# Mutating a minibinder against a DUF3788 protein

The target is a DUF3788 domain-containing protein from Oscillospiraceae.

Target sequence: MSDWSNTYPATAAPTPQQISQYIGTPLWPQLQQFIKDTYGLSPQLFFSRCGMAPGWNVKYKKGSRSVCNLYPERGFFTCLVAISDRDEPEARAVLAGADPYLQELFSSTQSFRGSRWLMVAVTTPAILSGLQQLLLVRTKPPKRK

Starting binder sequence: SREEELEQLKREMFAFAEEQARQGRITPESARRLKAHVEEIFEEADPESEDVREDLIASFAWEVMEMQREAAR

All structures and outcomes here are computed predictions, not experimental measurements.

## Helices 1 and 3 of the binder

Does M13L+A58N disrupt the binder's association with the target?

Prediction: Yes, severely. In the starting design, Met13 in helix 1 rests against target Phe112, while Ala58 in helix 3 grazes target Tyr71, Leu80 and Met119. The variant cannot be placed reliably on the target. A polar amide may suit that largely nonpolar patch poorly, but either mutation could be responsible.

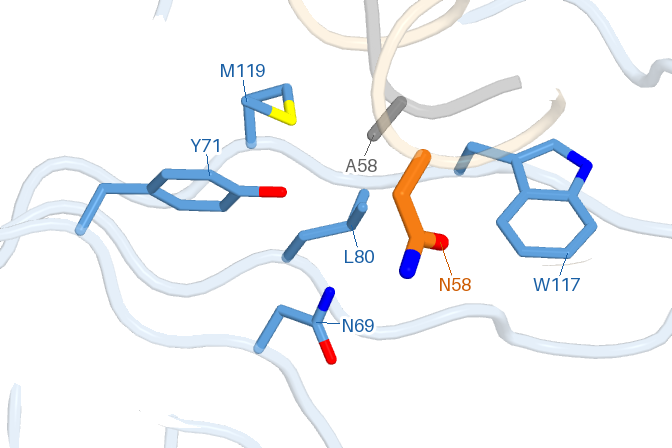
A58N near target Tyr71, Leu80 and Met119, with the old side chain gray, the new one orange and target residues blue. Each close-up shows one of several predicted models, with close polar atoms joined by dashes; only those that persist from model to model count as bonds in the text.

Does predicted binding go down after Q20M?

Prediction: No, it stays about level. Glutamine and methionine at this helix 1 position both just brush target Gln110, so the nonpolar side chain finds nothing new to grip.

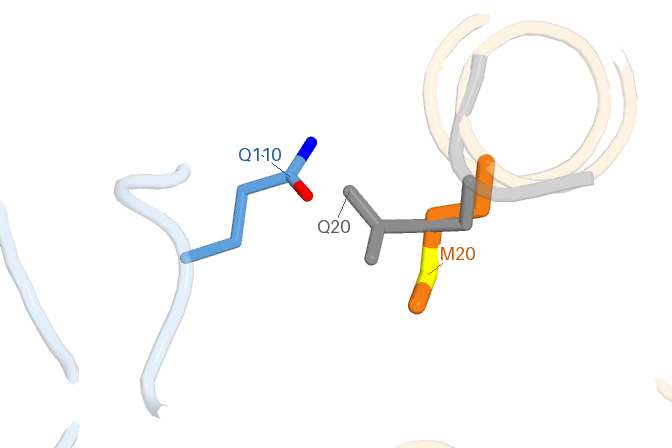
Q20M beside target Gln110.

Does E54Y+E63M sacrifice predicted binding strength?

Prediction: No, strength improves, and this variant becomes the running best. In helix 3, Glu54 has a salt bridge to target Lys59 and hydrogen bonds to target Ser66 and Asn69; Tyr54 instead lies against target Ser66 and Trp117. Glu63 hardly reaches target Met52, whereas Met63 packs against it and target Cys50.

Elsewhere, binder Gln20 gains a hydrogen bond to target Gln110, binder Met67 meets target Met52, and binder Asp51 leaves target Phe46. Added hydrophobic contact plausibly explains the gain, though neither mutation is tested alone.

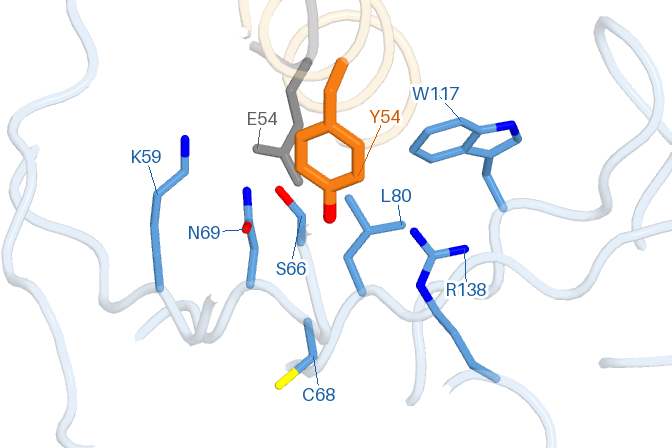
E54Y among target Lys59, Ser66, Asn69 and Trp117.

Does L9F+F60L disrupt association?

Prediction: Yes, badly. Phe9 in helix 1 keeps leucine's contacts with target Phe112 and Arg113, and Leu60 in helix 3 engages target Phe112 more than Phe60 does. However, binder Trp62 loses target Thr78, and binder Met63 loses target Cys50 and Met52, suggesting that helix 3 shifts.

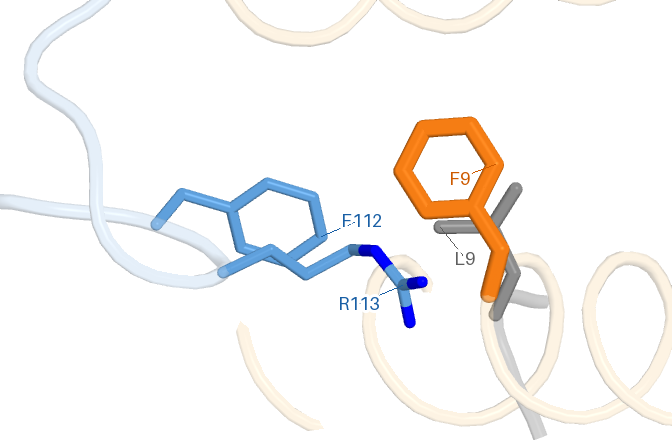
L9F beside target Phe112 and Arg113.

## Around target Met119 and Arg113

Does predicted binding drop with M65H?

Prediction: No, it barely moves. Histidine in helix 3 leans on target Met119 just as methionine does, so this contact seems to tolerate a more polar ring.

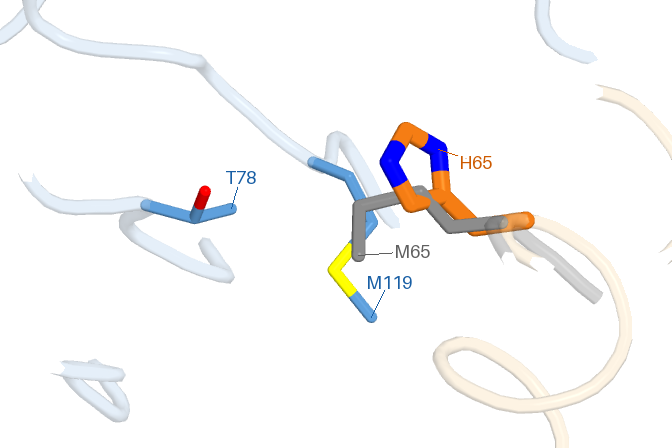
M65H near target Thr78 and Met119.

Does E12D cost predicted binding strength?

Prediction: No, strength improves, and E12D joins E54Y+E63M in the running best. Both acids at this helix 1 position pack against target Phe112 and Arg113 and form a salt bridge with the arginine. The shorter aspartate may hold that pairing more snugly, but the unchanged contacts do not explain the gain.

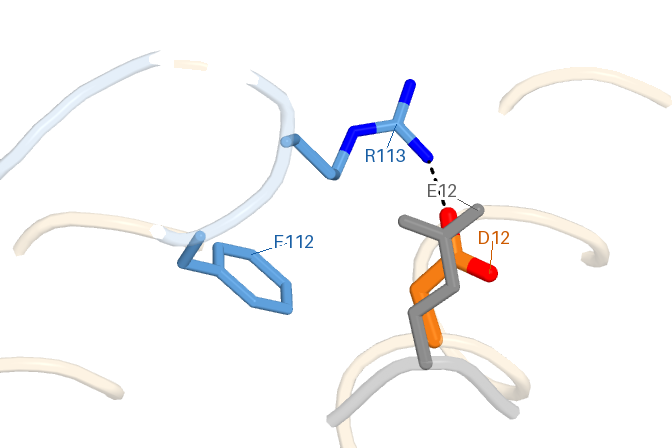
E12D beside target Phe112 and Arg113.

Does A58V+M65L disrupt association?

Prediction: No, association is essentially unaffected. In helix 3, Val58 firms up alanine's faint contact with target Leu80, and Leu65 retains target Met119. Binder His37 and Met67 both lose target Met52, perhaps offsetting any benefit.

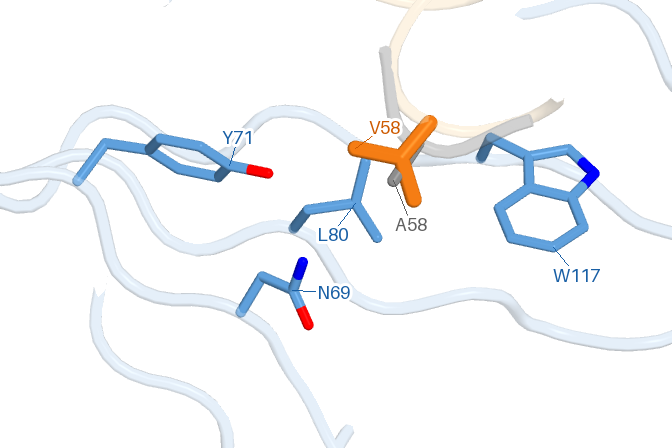
A58V among target Asn69, Tyr71, Leu80 and Trp117.

## The polar edge

Does predicted binding fall after E44D+S59E?

Prediction: No, it stays roughly level. Shortening Glu44 in helix 2 removes a faint contact with target Arg49. In helix 3, Ser59 has no lasting partner, while Glu59 hydrogen-bonds to target Ser48. Such an exposed bond may gain little over bonding to water.

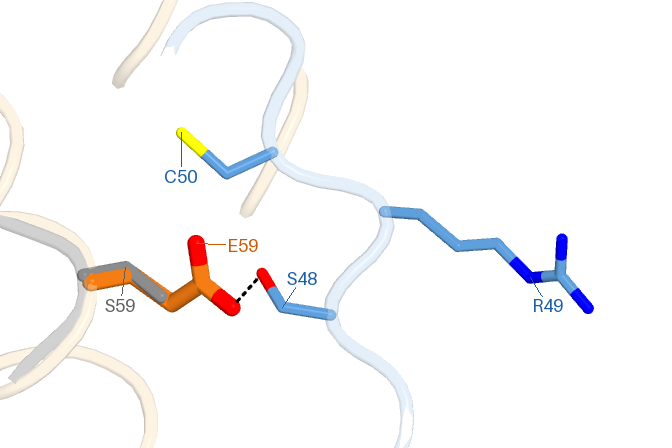
S59E near target Ser48, Arg49 and Cys50.

Does E50K+D51N sacrifice predicted binding strength?

Prediction: No, strength is about the same. In the loop before helix 3, Lys50 gives up glutamate's slight contact with target Ser64. Neutral Asn51 loses aspartate's salt bridges to target Lys59 and Lys61, and only skims target Lys61 and Ser64. These charge pairs appear dispensable.

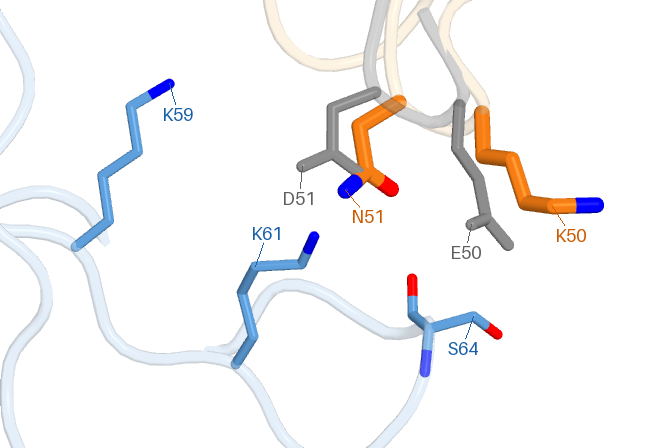
D51N and E50K near target Lys59, Lys61 and Ser64.

## The patch around target Phe112

Does M13L+I57F disrupt association?

Prediction: Yes, severely. In the running best, Met13 touches target Phe112, and Ile57 in helix 3 nestles against target Phe112 and Trp117. The variant yields no dependable complex. A branched leucine or a bulky ring may fit poorly here. M13L also appears in the first variant, making it a suspect without isolating it.

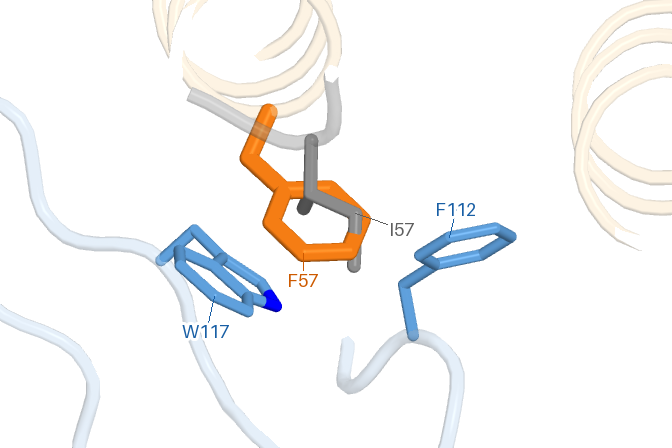
I57F beside target Phe112 and Trp117.

Does predicted binding go down with S59L+F60Y?

Prediction: Yes, by a wide margin. Ser59 lacks a stable partner, while Phe60 sits against target Phe112 in the running best. With both replaced, the binder's position becomes uncertain. Burying tyrosine's hydroxyl could be costly, though Leu59 may also contribute.

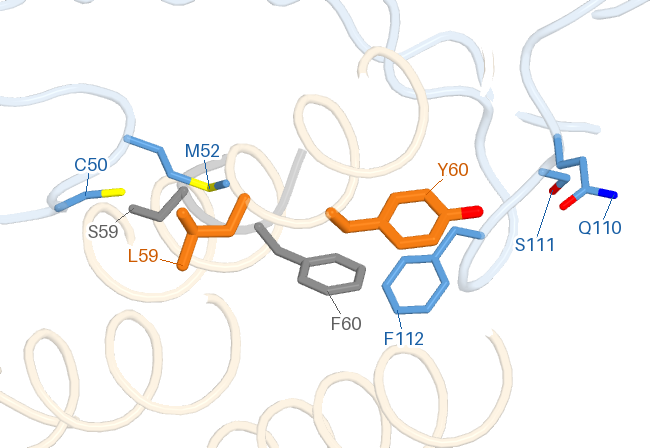
F60Y and S59L near target Cys50, Met52, Gln110 and Phe112.

Does D12W+M65V give up predicted binding strength?

Prediction: Yes, a great deal. Trp12 still touches target Phe112 and Arg113 but cannot form the salt bridge, and the short Val65 scarcely reaches target Met119. Binder Leu9 and Met13 lose target Phe112, and binder Gln20 loses its bond to target Gln110. The large indole may push helix 1 away, which new hydrogen bonds from binder Glu50 and Asp51 do not make up for.

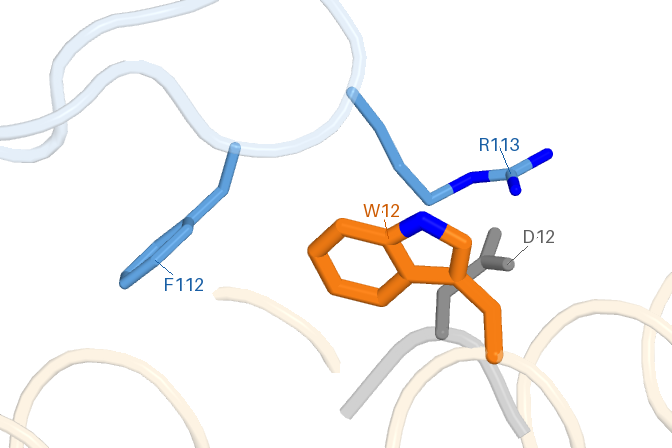
D12W beside target Phe112 and Arg113.

Does L9F alone disrupt association?

Prediction: Yes, badly. Leu9 touches both target Phe112 and Arg113, whereas Phe9 keeps only the arginine. Binder His37 also loses target Met52, and binder Tyr54 loses a hydrogen bond it makes to target Asn69 in the running best. The ring seems to fit less well than leucine, which could also account for the L9F+F60L result.

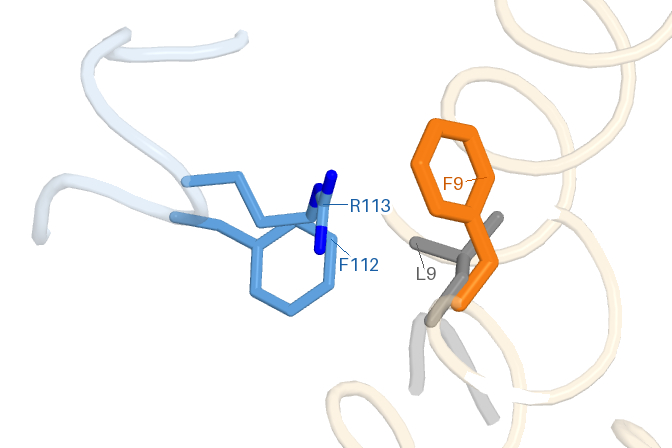
L9F next to target Phe112 and Arg113.

## The rim and the center of helix 3

Does predicted binding decline after R25L+I41M?

Prediction: No, it holds about level. Arg25, in the loop after helix 1, hydrogen-bonds to the backbone of target Ser108; Leu25 merely brushes target Gln110. In helix 2, Met41 drops isoleucine's faint contact with target Cys50. Other contacts come and go, including a new one between binder Tyr54 and target Leu80, so the lost bond may be minor or compensated.

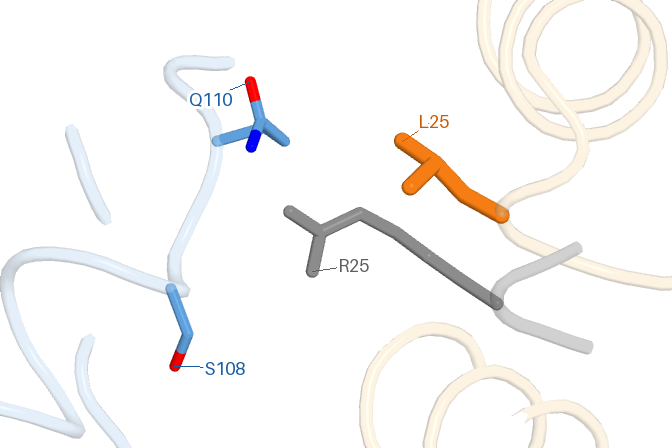
R25L near target Ser108 and Gln110.

Does A58R+M67L sacrifice predicted binding strength?

Prediction: Yes, heavily. Unlike the small alanine, Arg58 presses on target Tyr71 and Leu80 and hydrogen-bonds to the tyrosine, while Leu67 loses methionine's contact with target Met52. Binder Gln20, Gln23 and Arg25 all lose their hydrogen bonds to target Gln110 or Ser108. A long, charged side chain may wedge the surfaces apart, but its effect cannot be separated from that of M67L.

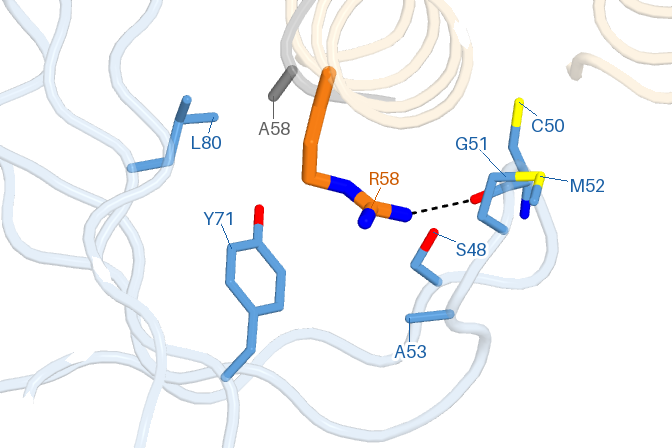
A58R near target Met52, Tyr71 and Leu80.

Does E44F+F60Y disrupt association?

Prediction: Yes, severely. Phe44 turns a faint contact with target Arg49 into real packing, but Tyr60 no longer holds target Phe112. Both variants containing F60Y fare much worse, which points to the added hydroxyl, although it is never tested alone.

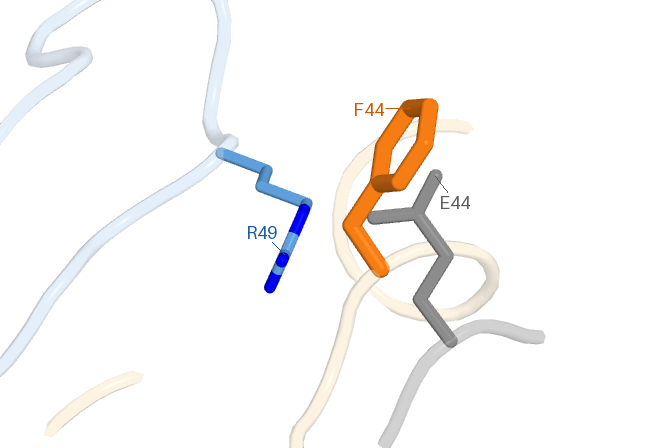
E44F beside target Arg49.

## What the target wants

The best design overall carries E12D+E54Y+E63M. It is predicted to bind far better than the starting design, and its interface is modelled with confidence.

Final binder sequence: SREEELEQLKRDMFAFAEEQARQGRITPESARRLKAHVEEIFEEADPESEDVRYDLIASFAWMVMEMQREAAR

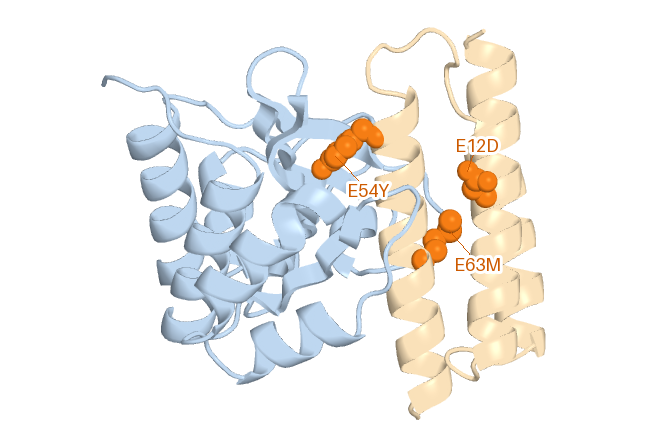
The final complex, with the target pale blue, the binder pale orange and side chains that differ from the start as orange spheres.

The predictions favor a closely fitted hydrophobic cluster around target Phe112, formed by binder Leu9, Met13, Phe16, Ile57 and Phe60. Beside it, they favor a short acid at binder position 12, paired with target Arg113.

Along helix 3, they favor the combination of an aromatic Tyr54 against target Trp117 and a flexible, nonpolar Met63 against target Cys50 and Met52. Binder Trp62, never varied, spans target Met52, Ala53, Tyr71, Thr78 and Met119. Binder position 58 appears to prefer a small nonpolar residue, alanine or valine, while position 65 accepts methionine, histidine or leucine. Binder positions 20, 25, 41, 50 and 51 tolerate the substitutions tried.

The clearest thing to avoid is phenylalanine at binder position 9. The predictions also argue against M13L, I57F, F60Y, D12W, A58N and A58R, with the caution that each is seen only alongside a second mutation.